Researcher: The target is XerC, a tyrosine recombinase from Gammaproteobacteria. Its site is largely helical, with a hydrophobic surface bordered by arginines and histidines. The starting design is an 83-residue minibinder.

Target sequence: MRLHAFVAQYLDGMRQSQRRSDRTIEAYERDLRQAAIFFGGDTEIRALDTLSVISWVRSLSSQRITGRSIGRKLSALRGLFQEALNQRLIESNPATNVRAPKAGKHLPNALSPDAMQRLLDSPIDPNDIEAIRDQAIYELLYSSGLRLGEALGLTISDLHGIPGELRILGKGNKERIVPVGKRARDALSHWIEQRSEWDRAQTDRLFITKKGQSVSSRTIQRRLDLRAKAAGLDQHVHPHALRHSAATHLLESSGDLRAIQEFLGHQSLTTTQIYTHLDFQHLAEVYDTAHPRAKTKP

Starting binder: SRLALLIYEAMIENYAEYFLPDAPEEDKEEVMGLARELAESGEADPELMRKVYSTFLEVFDEADAAADAADAASSSSDSDDDD

The two are predicted to dock like this:
């Protein structure tokens, strides 16, 4: 049986069984189509051996696909071959003993709360408009979890004033709402007050250079690292580390199940009411109270 | 406390929408599958909670690394910065 025909049959069987979510089936379809492209859809399934599967894994690794993602793709392929084995189309599962590459260990370390305070609370020369702009960018990355490119693409229109949340347009015109903490709102207000000195072309873009042009990601990355050095940090600080620290601090706070119950105000809610009540607006308030830097100083 | 675990699952779901918007859906489902398993167990299993945490951050870091690679490939646009 040709590989592409069996892939179609396998996916159809998976859909009809309703044992898996639509999202899981869509993921299997993507992975198995990619495999069929690599092996050749007209290839006889019995011609595929362990070396064929190893070659596929090496191809994925050369494309910089992560070991964890390769592991999922291998699991999909093993399932396909297991079904082929069950139908006696092959005599053994060629993917059984193939392993994904080890997952990367170069995850950036989260900045400690003290390191984050040193980085973001360092004094800013009130006449240094670039530093005022950069502060707003860094506070926004930490508060909202935005990627640097998303933050640099924001417009004045996106703010609708100085909001507690932002609407971000993602892939496929999907919108998401992200919180904007108090420190980010304060920093944005300060930047917007100074921004007019550089906005000669009346651009709608939120973050601009002295010439009124778009700010490059590379420039902000370099300036963040220099700022970290000036703050006395002994590590490189990439914009991802700000987002990683935000995620880490929120996840750690969420592991305190007692605090979760107190956050919800002691109401006796059904599970359905709890799910419909949770949204990013409420999480923005939790973020403001839970993060070390979210609190307002007296 | 089963209620607290259901709230935890809902918070993880909101965090995934917040931090993982561009992560592959199968990766998001891996995180949510773990959080759902924790909530359905009814027990605050520290090992499973740690796995939710570590899996979430791995997905987060991988998606961010992929986005950085895409941005680097498109960094040919010239913008004059003041410095």

Modeller: Every structure and outcome here comes from prediction rather than laboratory measurement.

Researcher: Do the binder replacements Ala10→Leu and Glu58→Met compromise recognition of the target?

Modeller: Yes, predicted recognition is badly compromised, so neither is kept. Binder Ala10, in helix 1, rests against target Tyr275 and Leu278, while binder Glu58, in helix 3, only grazes target Arg68. The variant cannot be placed reliably. Leucine may crowd a space suited to alanine, but the two replacements cannot be separated.

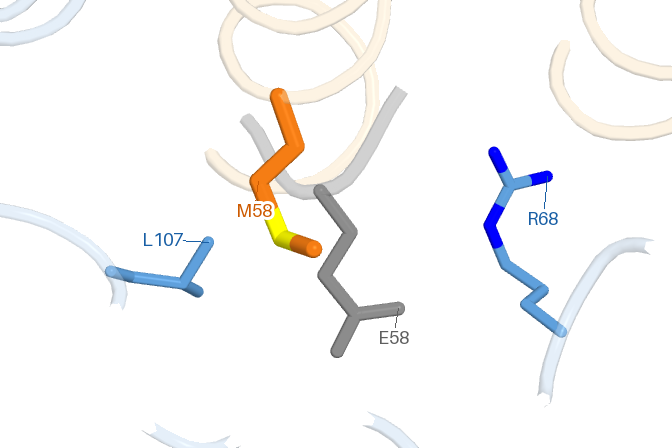
Binder Glu58→Met laid onto the earlier pose, with the old side chain gray, the new one orange, and target Arg68 and Leu107 blue. Here and below, any dashes link polar atoms that lie close in one sampled model; the text goes by what most predictions agree on, which may be fewer bonds.

Researcher: Would Ile7→Leu with Tyr15→Leu be considered affinity-maturing?

Modeller: No, predicted affinity stays about flat, and the start remains the running best. In helix 1, binder Leu7 keeps target Ile260 and Leu264 but loses Ile274. Binder Leu15 keeps target Leu250 and Leu251 but loses Ser254. Leucine seems to preserve enough hydrophobic packing.

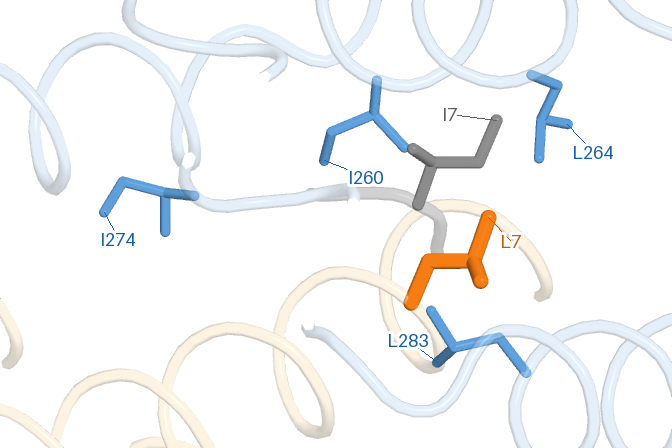
Binder Ile7→Leu with target Ile260, Leu264, Ile274 and Leu283.

Researcher: Does the variant with Tyr15→Asp and Val59→Ile weaken or strengthen the association?

Modeller: It greatly weakens the modelled association and is dropped. Binder Tyr15 lies against target Leu250, Leu251 and Ser254, whereas binder Val59, in helix 3, hardly reaches target Arg68. No dependable arrangement emerges afterwards. Burying a charge against leucines is the likelier cause, though it is not isolated.

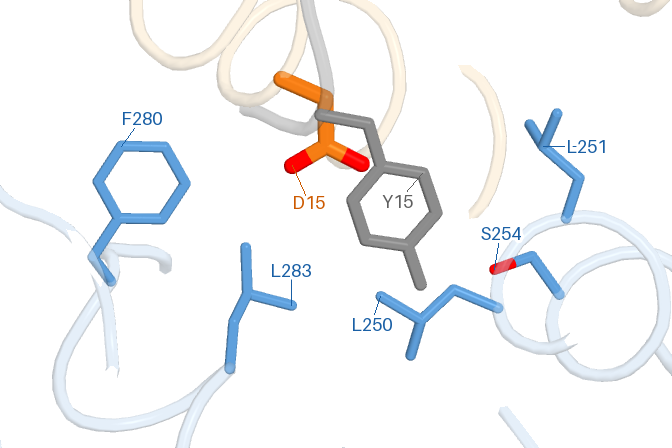
Binder Tyr15→Asp laid onto the earlier pose, with target Leu250, Leu251 and Ser254.

Researcher: Suppose I claim that Asp27→Glu with Phe60→Trp beats the running best. Agree or disagree?

Modeller: Disagree; it is predicted to bind far worse and is set aside. Binder Asp27, in helix 2, forms a salt bridge with target Arg68. Binder Phe60, in helix 3, nestles against target His240, Arg243 and His244. The variant's placement is uncertain, but the larger indole may not fit there.

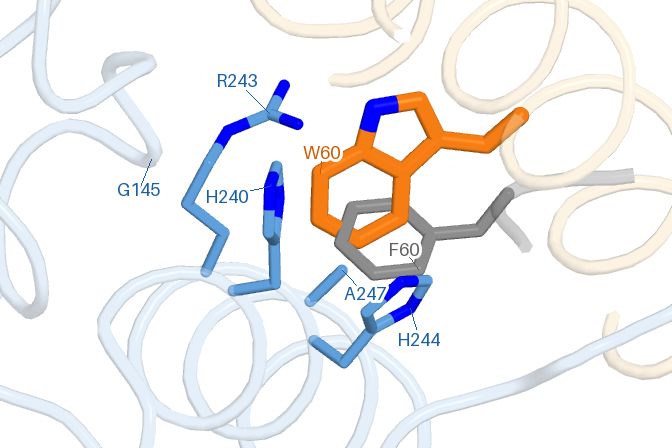
Binder Phe60→Trp with target His240, Arg243, His244 and Ala247.

Researcher: How does Glu58→Ser affect the thermodynamic favourability of binding?

Modeller: Computed favourability is essentially unaffected, so glutamate stays. Both side chains merely brush target Arg68. Binder Glu26 and Asp27 lose their salt bridges to target Arg72 and Arg68, which suggests that those pairings contribute little.

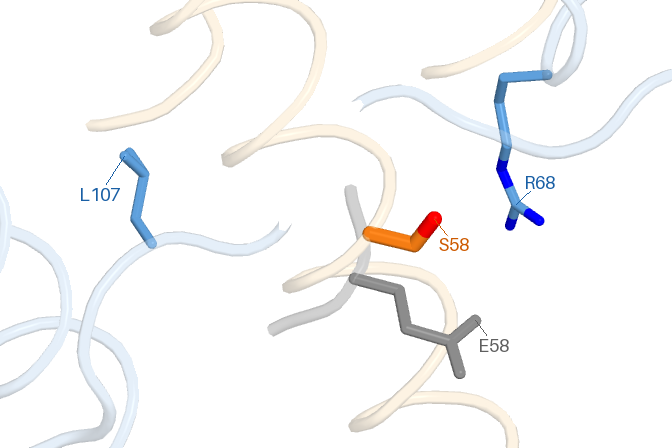
Binder Glu58→Ser with target Arg68 and Leu107.

Researcher: How does Glu29→Met with Glu58→Asp look for binding?

Modeller: Unremarkable, with predicted binding about unchanged and neither retained. Binder position 29, in helix 2, goes from skimming target Arg23 and Thr24 to lying against target Glu26 and Arg30. Binder Asp58 settles against target Arg68, and binder Met11 gains target Leu283. The added contacts bring no evident benefit.

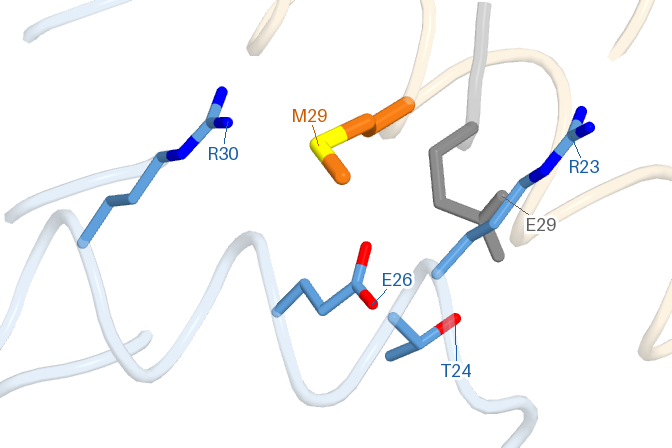
Binder Glu29→Met with target Arg23, Thr24, Glu26 and Arg30.

Researcher: Does Ala63→Val compromise recognition?

Modeller: No, modelled recognition is about the same, and alanine stays. Binder Ala63, in helix 3, has marginal contact with target Arg147, and valine finds no lasting partner. Binder Glu26, Asp27 and Glu62 lose salt bridges to target Arg72 or Arg68. Water may compete well for these charges, making the losses cheap.

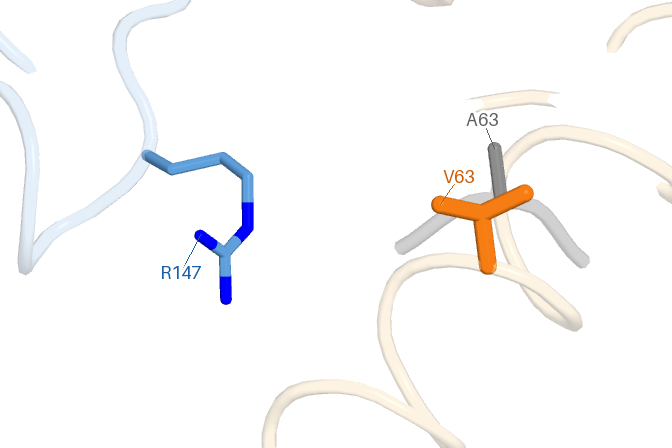
Binder Ala63→Val with target Arg147.

Researcher: Would Asn14→Phe with Asp82→Thr mature affinity?

Modeller: No, expected affinity stays roughly level, so the start still stands. In helix 1, binder Phe14 turns a glancing contact with target Leu278 into packing. Binder Thr82, in the tail, removes a negative charge near target Glu130 and makes no stable contact. Both sound helpful, so the contacts do not explain the result.

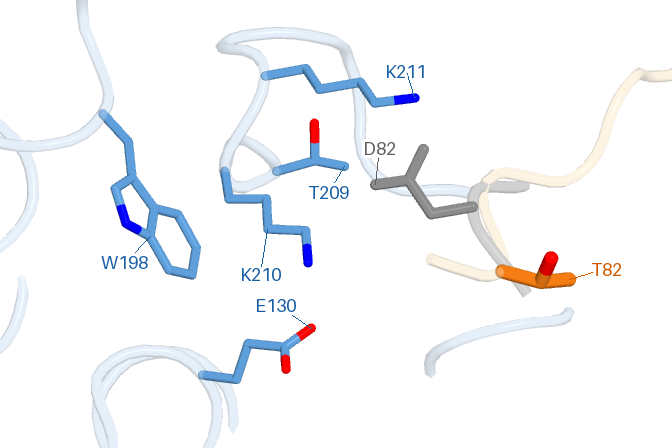
Binder Asp82→Thr with target Glu130, Trp198 and Thr209.

Researcher: Does the Tyr18→His variant weaken or strengthen the association?

Modeller: It strengthens the predicted association and becomes the running best. Binder Tyr18, in helix 1, leans on target Val178 and Pro179. Histidine keeps Val178 and exchanges Pro179 for target Phe280. Binder Phe19 also gains Phe280, and binder Met11 gains target Leu283. This lone replacement earns the credit, perhaps because its smaller ring lets neighbouring surfaces close together.

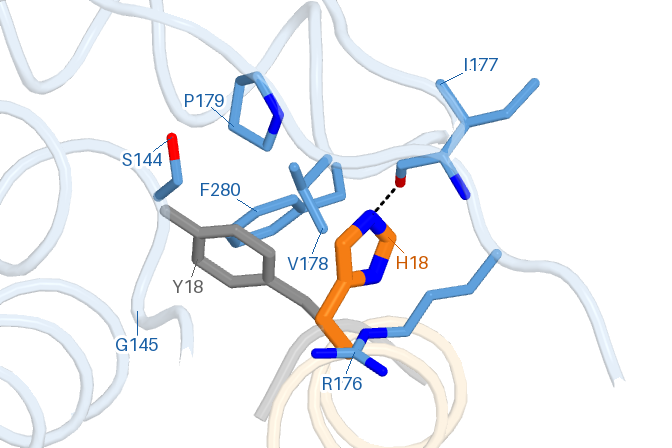
Binder Tyr18→His with target Arg176, Val178, Pro179 and Phe280.

Researcher: My claim is that adding Gly33→Leu and Phe60→Trp gives a better binder. Do you agree?

Modeller: I disagree; computed binding is far worse, and both are discarded. Binder Gly33, in helix 2, has no consistent target contact, while binder Phe60 still meets target His240, Arg243 and His244. The variant has no trustworthy placement. Tryptophan now accompanies a large loss with different partners, which points to excess bulk at position 60 without proving it.

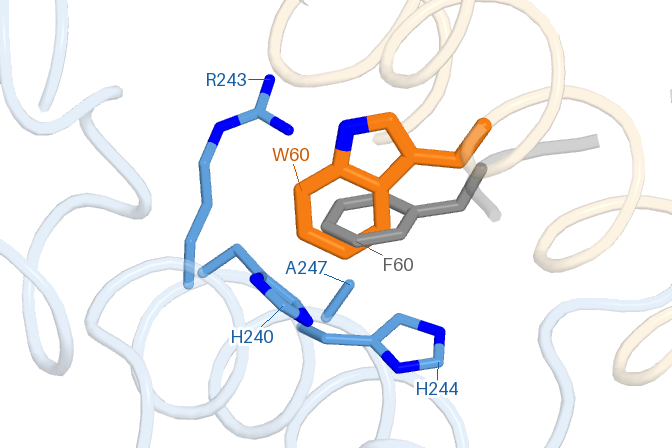
Binder Phe60→Trp with target His240, Arg243, His244 and Ala247.

Researcher: How is the favourability of binding affected by Tyr15→Leu with Tyr53→His?

Modeller: It goes up in the prediction, and both join His18 in the running best. Binder Tyr15 touches target Leu250, Phe280 and Leu283 and hydrogen-bonds to Ser254, whereas leucine sits against target Leu250, Leu251 and Tyr287. In helix 3, binder His53 keeps target Leu251 but gives up Thr248 and a hydrogen bond to Glu252.

Binder Leu3 gains target Ile274, while the Phe280 and Leu283 contacts that arrived with His18 disappear, so the contacts do not readily explain the gain. Leu15 is neutral alongside Leu7, so the benefit could come from His53 or depend on the combination.

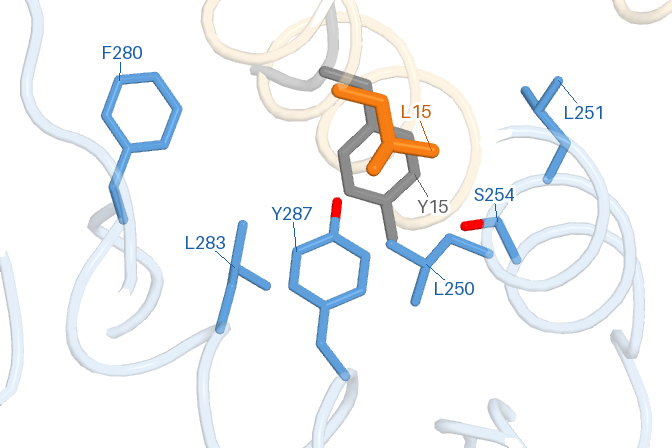
Binder Tyr15→Leu with target Leu250, Leu251, Ser254 and Tyr287.

Researcher: How does Leu6→Arg look for binding?

Modeller: Unremarkable; modelled binding hardly moves, and leucine stays. Binder Leu6, in helix 1, just reaches target Tyr275. Arginine lies against that ring, but binder Leu3 loses target Ile274, possibly offsetting the new contact.

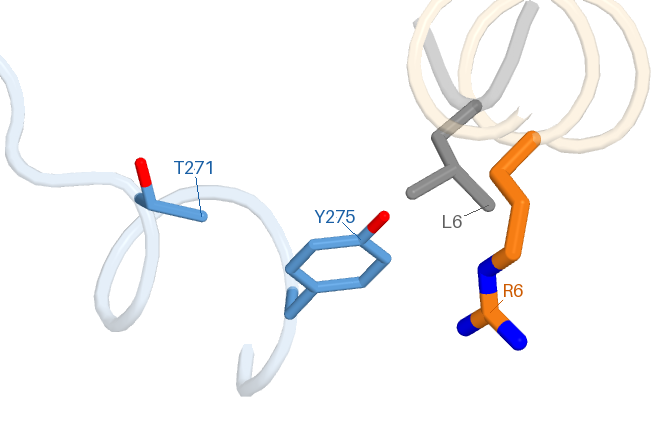
Binder Leu6→Arg with target Thr271 and Tyr275.

Researcher: Do Ala4→Leu and Phe60→Met compromise recognition?

Modeller: No, predicted recognition improves, and both enter the running best. Binder position 4, in helix 1, keeps target Gln261 and trades Ile260 for Leu257. Binder Met60 keeps target His244 and trades His240 and Arg243 for Ala247. Binder Met11 and His18 regain target Leu283 and Phe280, while binder Leu3 shifts from target Leu264, Thr271 and Ile274 to Tyr275. Leucine may cover more nonpolar surface, and flexible methionine may fit better than a rigid ring, but neither can be credited alone.

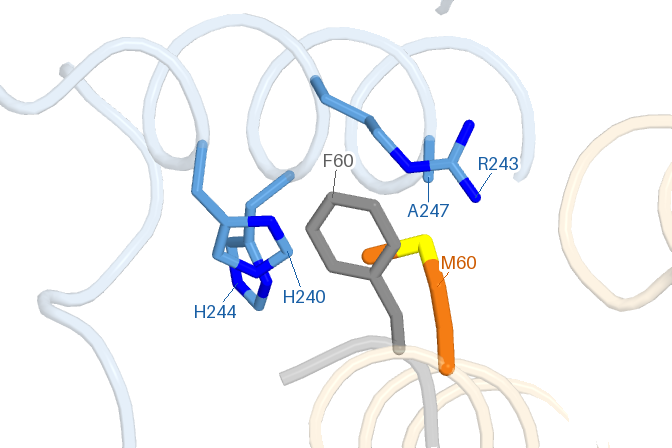
Binder Phe60→Met with target His240, Arg243, His244 and Ala247.

Researcher: Would Phe56→Val with Glu58→Tyr count as affinity-maturing?

Modeller: No, it sharply erodes predicted affinity and is dropped. In helix 3, binder Phe56 covers target Leu251, and binder Glu58 now forms a salt bridge with target Arg68. The variant cannot be positioned with confidence. Valine may be too short to cover the leucine, and tyrosine removes the charge. Either could matter.

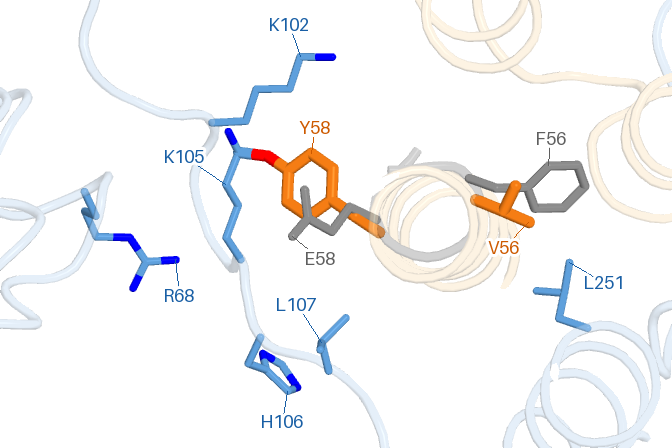
Binder Glu58→Tyr and Phe56→Val with target Arg68, Leu107 and Leu251.

Researcher: Does Asp61→Ala weaken or strengthen the association?

Modeller: It does neither appreciably in the prediction, so aspartate remains. Binder Asp61, in helix 3, hydrogen-bonds to target His244, whereas alanine only skims target Leu107. New contacts may compensate: binder His18 bonds to the backbone of target Ile177, and binder Glu30 pairs with target Arg72.

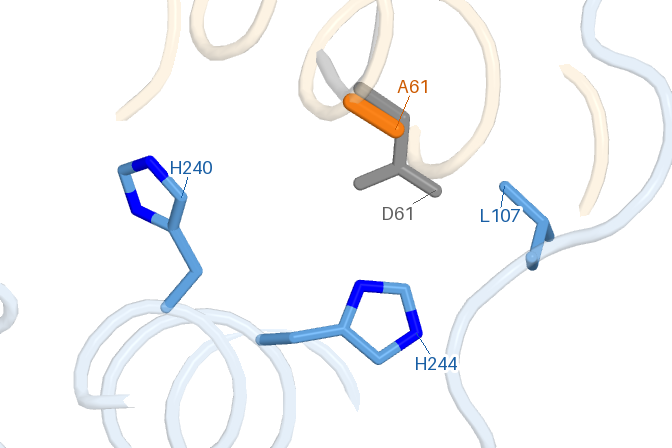
Binder Asp61→Ala with target Leu107, His240 and His244.

Researcher: Take the claim that His18→Val with Asp22→Trp outdoes the running best. Agree or disagree?

Modeller: Disagree; expected binding is about equal, and neither is adopted. Binder Val18 loses histidine's side-chain hydrogen bonds to target Arg176 and the Ser144 backbone. It keeps its backbone bond to Arg176 and its contacts with target Val178 and Phe280, and adds Pro179. In the binder's loop, Trp22 exchanges a salt bridge with target Arg147 and contact with Lys171 for packing against target Arg147, Glu150 and Arg176. The extra packing may balance the lost polar bonds.

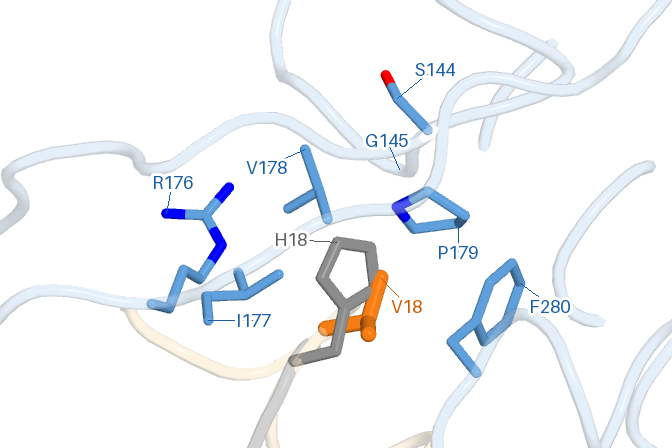
Binder His18→Val with target Ser144, Arg176, Val178, Pro179 and Phe280.

Researcher: Which design is best overall?

Modeller: The one carrying Ala4→Leu, Tyr15→Leu, Tyr18→His, Tyr53→His and Phe60→Met. It is predicted to bind far better than the start, with a confidently modelled interface.

Final binder: SRLLLLIYEAMIENLAEHFLPDAPEEDKEEVMGLARELAESGEADPELMRKVHSTFLEVMDEADAAADAADAASSSSDSDDDD

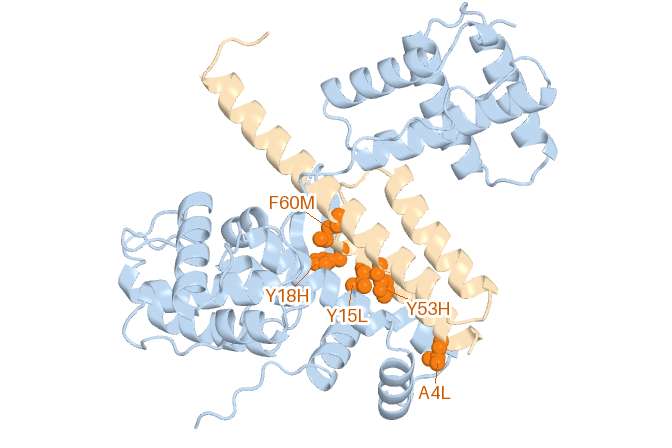
The final complex, with the target pale blue, the binder pale orange and side chains that differ from the start as orange spheres.

Researcher: What does this target want from a binder?

Modeller: The predictions favour a largely hydrophobic face formed by helices 1 and 3. Binder Leu4, Ile7 and Met11 meet target Leu257, Ile260, Ile274 and Leu278. Binder Leu15, Phe19, His53, Phe56, Leu57 and Met60 cover the target helix bearing His244, Ala247, Leu250 and Leu251. The clearest single preference is histidine over tyrosine at binder position 18, where a compact ring both packs and hydrogen-bonds, although valine paired with Trp22 does about as well.

Acidic binder residues complement target Arg68, Arg72, Arg147 and Arg243, but several of those salt bridges appear dispensable. On evidence from paired replacements only, the predictions favour keeping binder position 10 small, 15 uncharged and 56 large and hydrophobic, while avoiding methionine or tyrosine at 58 and especially tryptophan at 60.